# Side-chain swaps in a minibinder against a bacterial integron gene cassette protein

The target was a bacterial integron gene cassette protein.

Target sequence: MPSSTQHAAHALPMLLDATKGSIQLGNLPILIGPTLTRDEARVAFATLMHGERDVGTGYVWLSLHQLSLGGAPAGISLCFHGQQLDMVTMGVNLPGATLEDGWPTQAAIDAEVAFMRRTLGAALGRKLAGGHARFDWGEAWARFDPKGFMASSGIRYAPRP

Starting binder sequence: MTLEEFVRKLHRLAAAYVESGGDPEVLGEAIELAKEKVPPEEAANHASRVISKAERLVYYANQ

Predicted complex (target, then binder):
């Protein structure tokens, strides 16, 4: 792959930890995990932040870019309820993904779902049967979202006692 | 509006945002739709997920 260095020049690889559901971004000192607060994320990931969105429900979404997952360009969104990290949604940009009228085709969606099932399954050491798996720390998914007409992938942390 | 109407309108705005190459006015319309007090809380959070997908698509297109 002669161009892989160019594609990943500033992309930080995401490394998921199956035991805790944490995510290491490159060599950054702060992990994404259930104890990460929103204020910490804003500081720790400032150079990766593309936006922050508050939709008035008590949830705030921080968008991070310049990442890679399974060798593909990736982006994630950190969903905080107040200061508490509730979930991390994820997506990748696969080669040859086709858009029609500004949106991925069903074929592009199917390819992303399949890629994410394989990639998250490998990283978490668990087959995502039916597109979902449960862990002591929470859950992971990679599936088609018919309501949003999109690939939907991510992890969600179990409520803490 | 009904949840189905909300979902369709949100999709149109998200797709328009992507097709425009990231027009911030279109993104703003989608965000304002997500904040409307009429939709259930789940619909607003769904909207945020769709908007996040659209933002990633724009980001990839601009690489």
């Amino acid at each position: 792959m002669p161009s892989s260095t160019q594609h990943a020049a500033h992309a930080l690889p995401m490394l998921l930890d199956a035991t805790k559901g944490s995510i290491q971004l490159g060599n950054l000192p702060i992990l994404i995990g259930p104890t990460l607060t929103r204020d910490e994320a804003r500081v720790a990931f400032a150079t990766l932040m593309h936006g922050e969105r508050d939709v008035g429900t008590g949830y705030v979404w921080l968008s991070l870019h310049q990442l890679s997952l399974g060798g593909a360009p990736a982006g994630i969104s950190l969903c905080f309820h107040g200061q508490q990290l509730d979930m991390v949604t994820m997506g990748v940009n696969l080669p040859g993904a086709t858009l029609e009228d500004g949106w991925p085709t069903q074929a592009a969606i199917d390819a992303e779902v399949a890629f994410m099932r394989r990639t998250l399954g490998a990283a978490l050491g668990r087959k995502l049967a039916g597109g979902h798996a449960r862990f002591d720390w929470g859950e992971a998914w990679a599936r088609f979202d018919p309501k949003g007409f999109m690939a939907s992938s991510g992890i969600r942390y179990a409520p803490r006692p | 509006m009904t949840l189905e109407e909300f979902v369709r309108k949100l999709h149109r705005l998200a797709a328009a945002y992507v097709e425009s190459g990231g027009d911030p006015e279109v993104l703003g319309e989608a965000i304002e739709l997500a904040k409307e007090k009429v939709p259930p809380e789940e619909a607003a959070n769904h909207a945020s997920r769709v908007i996040s997908k659209a933002e990633r698509l724009v980001y990839y297109a601009n690489q």

All structures and effects described here were computed rather than measured, with each outcome resting on a prediction of the interface.

## Step 1: Y to E at position 60

The E60 variant was predicted to bind worse than the starting design, which remained the template, the best design so far. On binder helix 3, Y60 had rested against target P73, A74, V92 and N93 and hydrogen-bonded to the backbone of G75 and G91. Glutamate kept only the N93 contact, and its negative charge may have suited this site poorly.

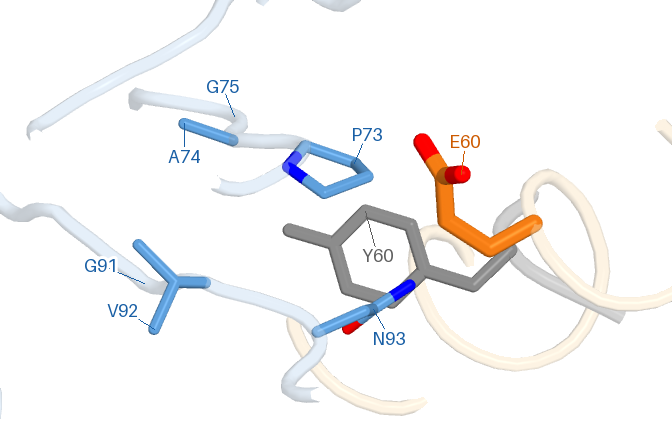
Y to E at position 60, with the old side chain gray, the new one orange and target residues, including P73, A74 and N93, blue. Here and below, any dashes link polar atoms that lie close in one sampled model; only those that persist from model to model count as bonds in the text.

## Step 2: K to I at position 53, A to F at position 54, Y to T at position 60

Predicted affinity was far lower with these swaps, and the binder could not be placed reliably. In the template, binder K53 and A54 lay against target W103, and the lysine formed a salt bridge with target E112. Losing that charge, crowding the tryptophan or removing the Y60 ring could each have contributed.

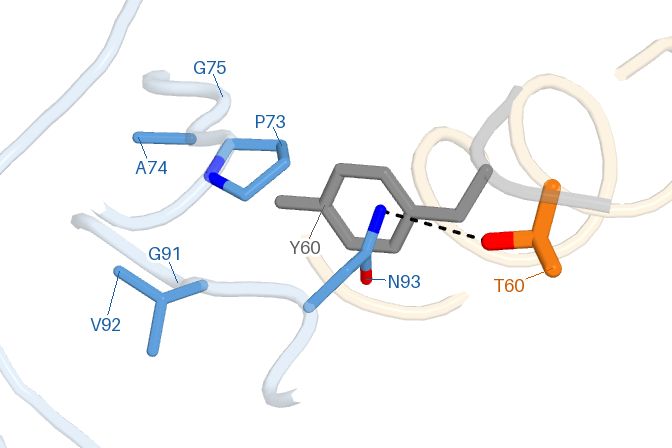
Y to T at position 60, near target P73, A74 and N93.

## Step 3: A to P at position 34, K to T at position 53, L to F at position 57

This combination was computed to be strongly unfavorable and gave no dependable structure of the complex. Proline may have disrupted binder helix 2, while threonine could not replace the salt bridge to target E112. Phenylalanine also altered a side chain that had fitted against target W103 and P104.

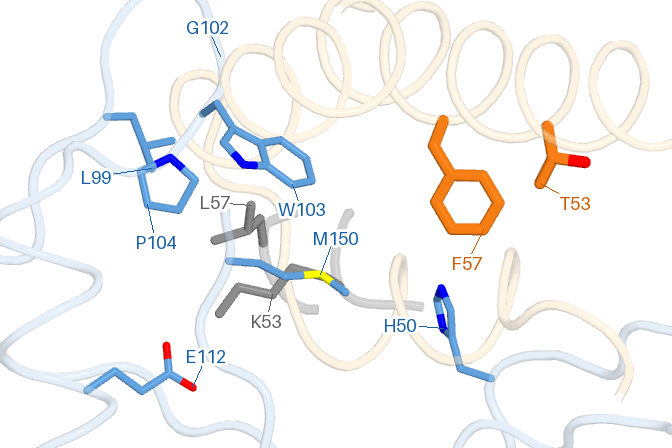
L to F at position 57 and K to T at position 53, overlaid on the template's pose near target W103, P104 and E112.

## Step 4: A to E at position 14, E to L at position 41, I to N at position 51

The variant was predicted to bind far worse, and its position on the target was uncertain. Binder A14, E41 and I51 had touched target W103, T57 and R53, respectively. Two nonpolar contact residues became polar, a plausible cost that could not be separated from the swap at position 41.

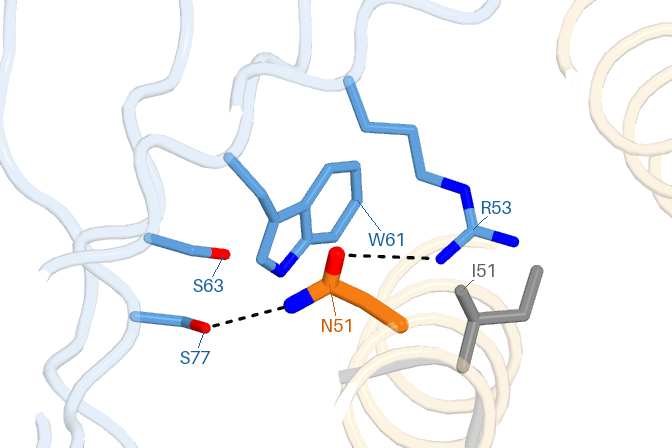
I to N at position 51, near target R53 and W61.

## Step 5: H to F at position 11, A to L at position 14, K to W at position 53

These swaps lowered predicted affinity sharply and left no trustworthy binding arrangement. All three original binder residues had contacted target W103. Enlarging them together may have left too little room for its ring, and the salt bridge to target E112 was no longer possible.

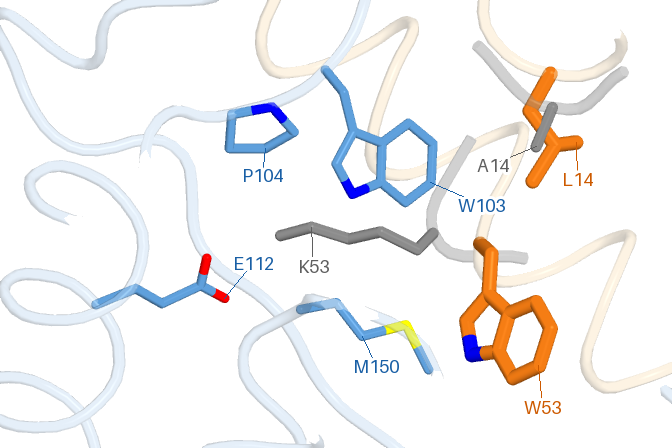
K to W at position 53 and A to L at position 14, overlaid on the template's pose near target W103 and E112.

## Step 6: E to Q at position 55

The Q55 variant was predicted to bind far better and became the template. On binder helix 3, E55 had formed a salt bridge with target R53 and a hydrogen bond with target S63. Glutamine instead hydrogen-bonded to R53, and binder S48 lost its hydrogen bond to target W61. These contacts did not explain the gain, though a neutral amide may have cost less to withdraw from water than a carboxylate.

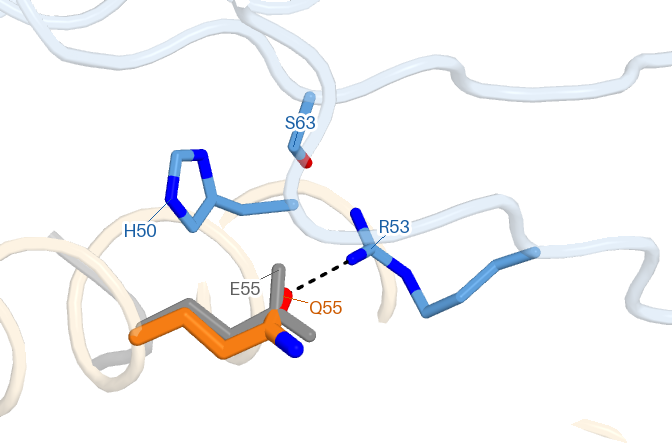
E to Q at position 55, near target H50, R53 and S63.

## Step 7: V to Y at position 7, A to P at position 15, Y to E at position 59

Together, these swaps were computed to be highly unfavorable, with no reliable placement of the binder. Binder V7 had met target K147, and binder Y59 had lain against target H50 and H65. Both contacts were at risk, and proline may have distorted helix 1 where A15 had grazed the target's W103 loop.

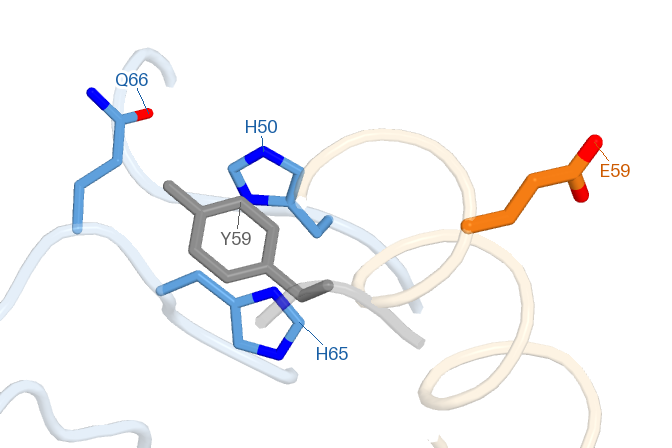
Y to E at position 59, overlaid on the template's pose near target H50, H65 and Q66.

## Step 8: H to V at position 11, N to A at position 45, H to F at position 46

Predicted affinity was far higher, and all three swaps joined Q55 in the template. Binder V11 kept the contact with target W103, A45 gave up a hydrogen bond to target T57, and F46 reached target G148 as well as K147.

The binder also shifted. Its L3, V7 and Y17 gained contacts with target K147, F149 and R53, respectively, while its A14 and V18 left the W103 loop. Better nonpolar packing around target K147 may have helped, but no single swap could be credited.

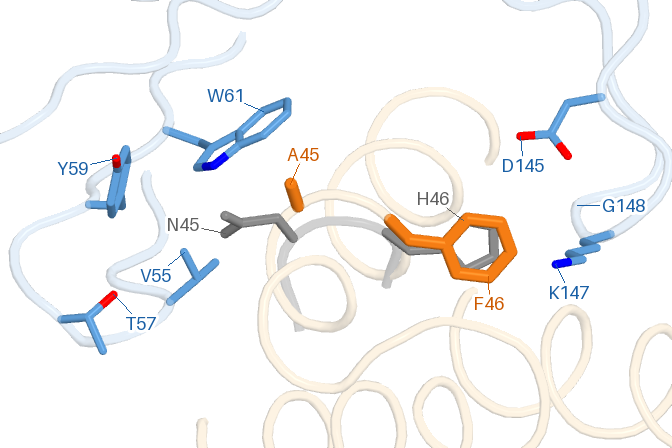
H to F at position 46 and N to A at position 45, near target T57, W61, K147 and G148.

## Step 9: Y to W at position 60

Tryptophan left predicted affinity about the same and was not kept. In this template, binder Y60 hydrogen-bonded to the backbone of target Q66, L67 and A74. W60 lacked those bonds but lay against target A74, G91, V92 and N93, which may have compensated.

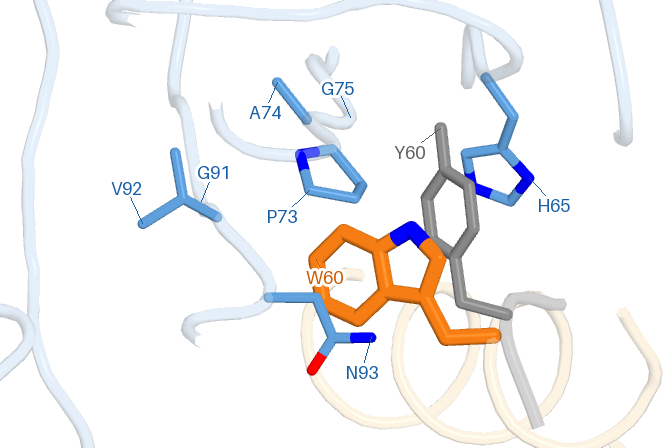
Y to W at position 60, near target A74, G91, V92 and N93.

## Step 10: A to T at position 54

This swap was computed to be roughly neutral, so the template stood. Binder A54 had sat against target W103, whereas threonine only brushed it, and binder R56 gained a hydrogen bond to the target V92 backbone. A modest increase in size appeared tolerable here.

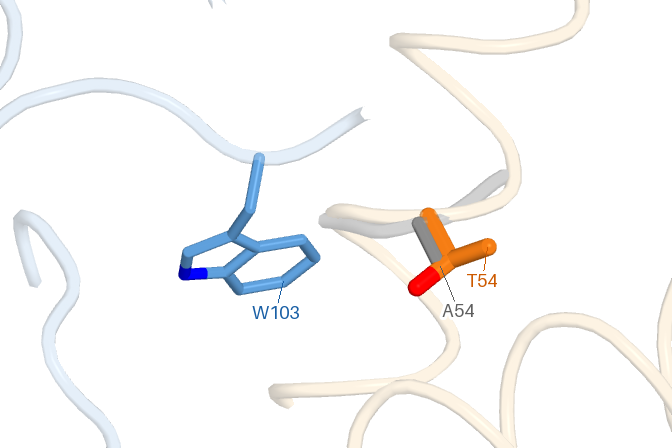
A to T at position 54, beside target W103.

## Step 11: A to M at position 44, I to V at position 51, A to D at position 54

Far worse binding was predicted for this variant, whose complex could not be modelled with confidence. Binder A44, I51 and A54 had contacted target V55, R53 and W103, respectively. A carboxylate beside the tryptophan was one plausible liability, although the other two swaps also reshaped the contact face of helix 3.

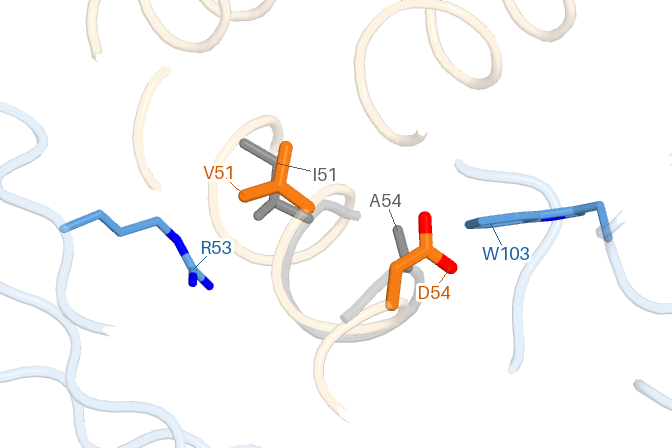
A to D at position 54 and I to V at position 51, overlaid on the template's pose near target R53 and W103.

## Step 12: K to R at position 37, R to Q at position 56, L to F at position 57

Predicted affinity was lower with this set. Binder Q56 lacked the arginine's salt bridge to target E112 and hydrogen bond to target N93. Binder R37 lost a backbone hydrogen bond with target K147, and F57 traded target W103 for L99. The lost polar pairings may have accounted for the decline.

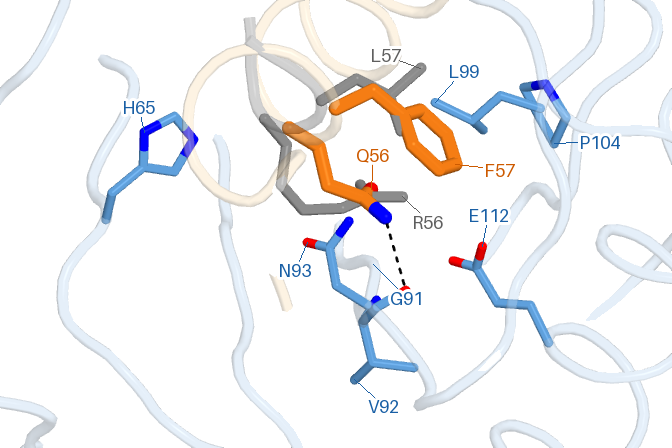
R to Q at position 56 and L to F at position 57, near target N93, L99, P104 and E112.

## Step 13: S to F at position 48

This single swap was computed to be strongly unfavorable. Binder S48 had held target R53 through both backbone and side-chain hydrogen bonds. Phenylalanine touched target R53 and W61 but made neither bond. Binder L27 and I31 also lost target V55, and I51 lost target R53, suggesting that the ring wedged the surfaces apart.

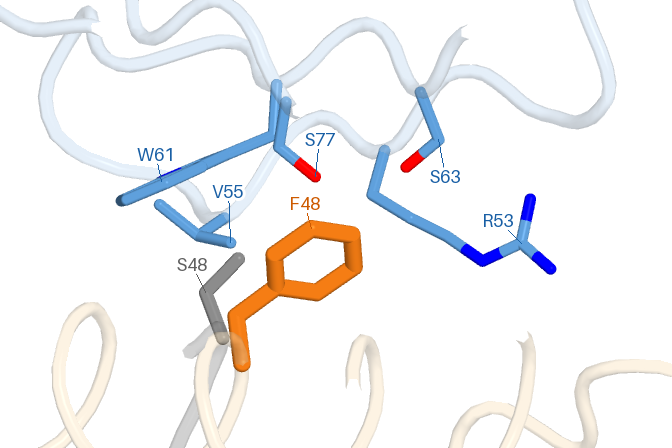
S to F at position 48, near target R53, V55 and W61.

## Step 14: L to A at position 3

The A3 variant was predicted to bind about as well as the template and was not adopted. Shortening this helix 1 side chain removed its contact with target K147, which therefore seemed dispensable.

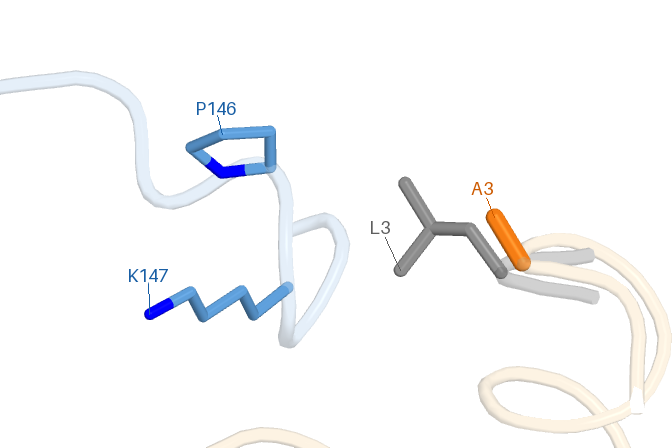
L to A at position 3, near target P146 and K147.

## Step 15: Q to M at position 55

Predicted affinity barely changed with methionine, and the template kept Q55. Hydrogen bonds to target R53 and S63 gave way to packing against target H50 and S63. Together with step 6, this suggested that avoiding a negative charge here mattered more than hydrogen bonding.

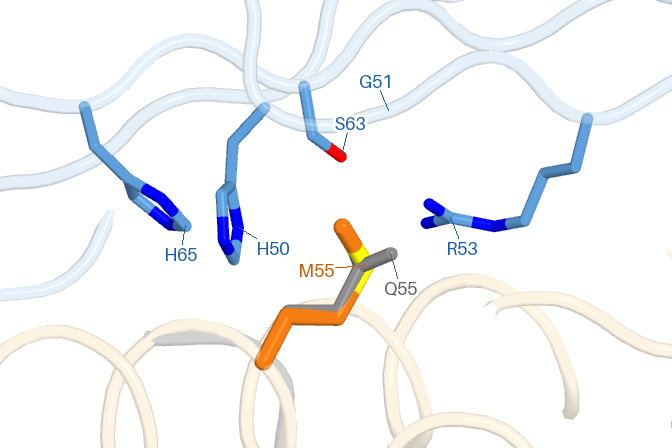
Q to M at position 55, near target H50, R53 and S63.

## Step 16: I to L at position 31, R to K at position 49, A to G at position 54

The combination was predicted to bind far worse. Binder K49 left target W61 but gained a salt bridge to target D145 and a hydrogen bond to S152. Meanwhile, binder L31 lost target V55, G54 only grazed target W103, and V50 lost that ring. Poorer packing, or a helix loosened by glycine, may have outweighed the new polar contacts.

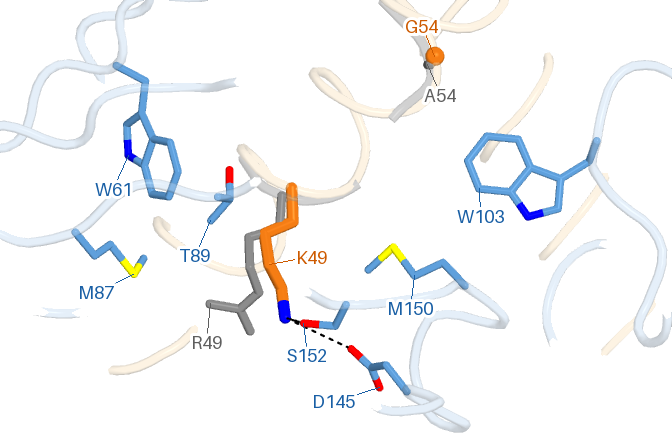
R to K at position 49 and A to G at position 54, near target W61, W103, D145 and S152.

## Step 17: S to E at position 48, A to G at position 54, Y to G at position 59

These swaps were computed to be very unfavorable. Binder E48 formed a salt bridge with target R53 in place of the serine's hydrogen bonds. G54 scarcely reached target W103, and G59 lost target H50, H65 and Q66. Both the larger residue at position 48 and the two glycines in helix 3 could have been costly.

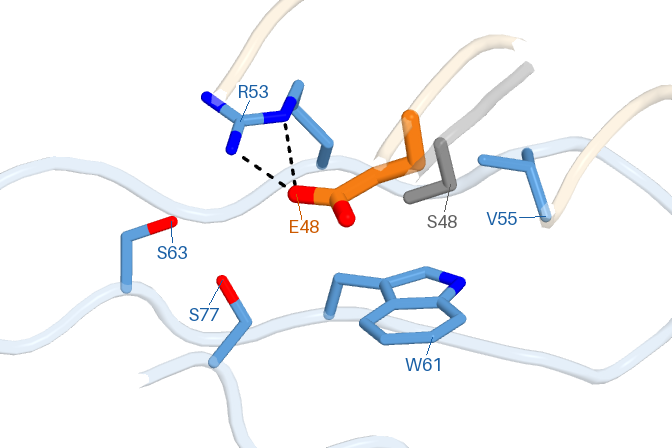
S to E at position 48, near target R53 and W61.

## Step 18: Y to K at position 60

Lysine made little difference to predicted affinity, and the template was retained. Binder K60 touched only target N93, as E60 had in step 1. The different outcomes may have reflected charge or the change of template, but the ring appeared unnecessary in this background.

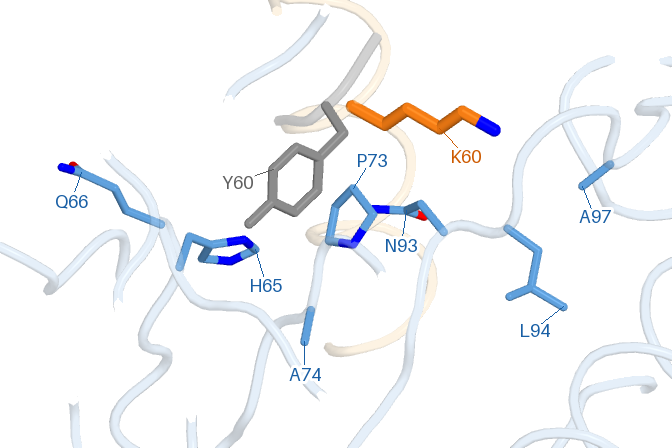
Y to K at position 60, near target P73, A74 and N93.

## Step 19: F to H at position 6, L to N at position 27, R to P at position 49

Predicted affinity was far lower for this variant. Binder H6 lost target K147, N27 lost target V55, and P49 kept target W61 but exchanged T89 for M150. Other binder contacts with K147 and V55 also disappeared, perhaps because proline distorted helix 3, although its effect was not isolated.

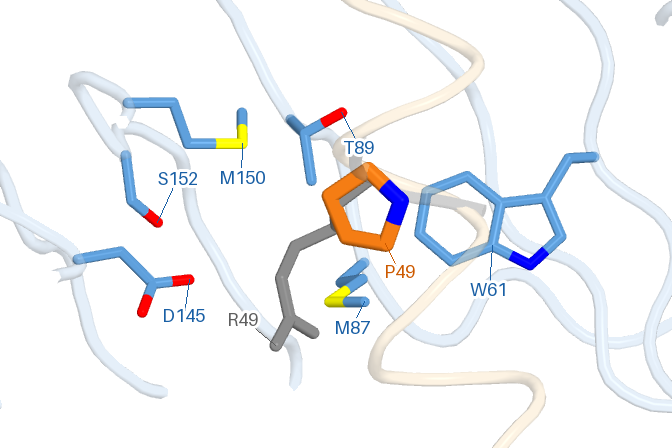
R to P at position 49, near target W61, T89 and M150.

## The final template and what the predictions favored

The best design came from step 8 and was predicted to bind far better than the start. It carried H to V at position 11, N to A at position 45, H to F at position 46 and E to Q at position 55.

Final binder sequence: MTLEEFVRKLVRLAAAYVESGGDPEVLGEAIELAKEKVPPEEAAAFASRVISKAQRLVYYANQ

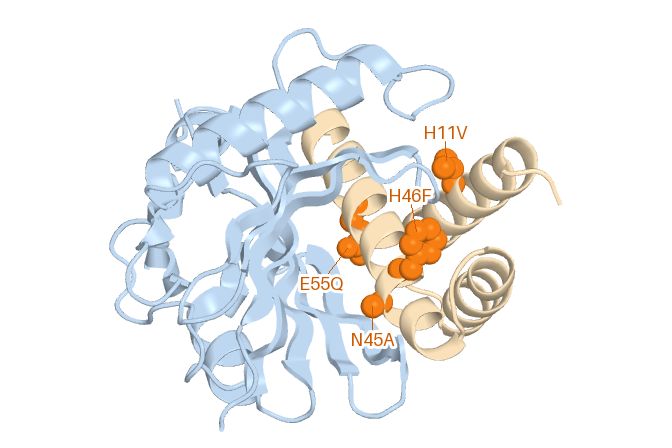
The final complex, with the target pale blue, the binder pale orange and the swapped side chains as orange spheres.

The predictions favored an interface carried by binder helix 3. Single swaps gave the clearest guidance, both beside target R53: a small hydrogen-bonding serine at position 48, and an uncharged glutamine or methionine at position 55.

Combined swaps supported the rest less directly. They favored positive binder K53 and R56 near target E112, nonpolar V11 and L57 with a small residue at position 54 around target W103, and F46, accompanied by A45, against the target K147 loop. They also supported keeping binder R49 on target W61, I51 on target R53, Y59 on target H50 and H65, and L27 and I31 on target V55.

Binder position 3 tolerated alanine, position 54 threonine, and position 60 tryptophan or lysine. The predictions argued against bulk at position 48 and glutamate at positions 55 or 60. More tentatively, they also disfavored crowding target W103 and placing proline or glycine within the binder's helices.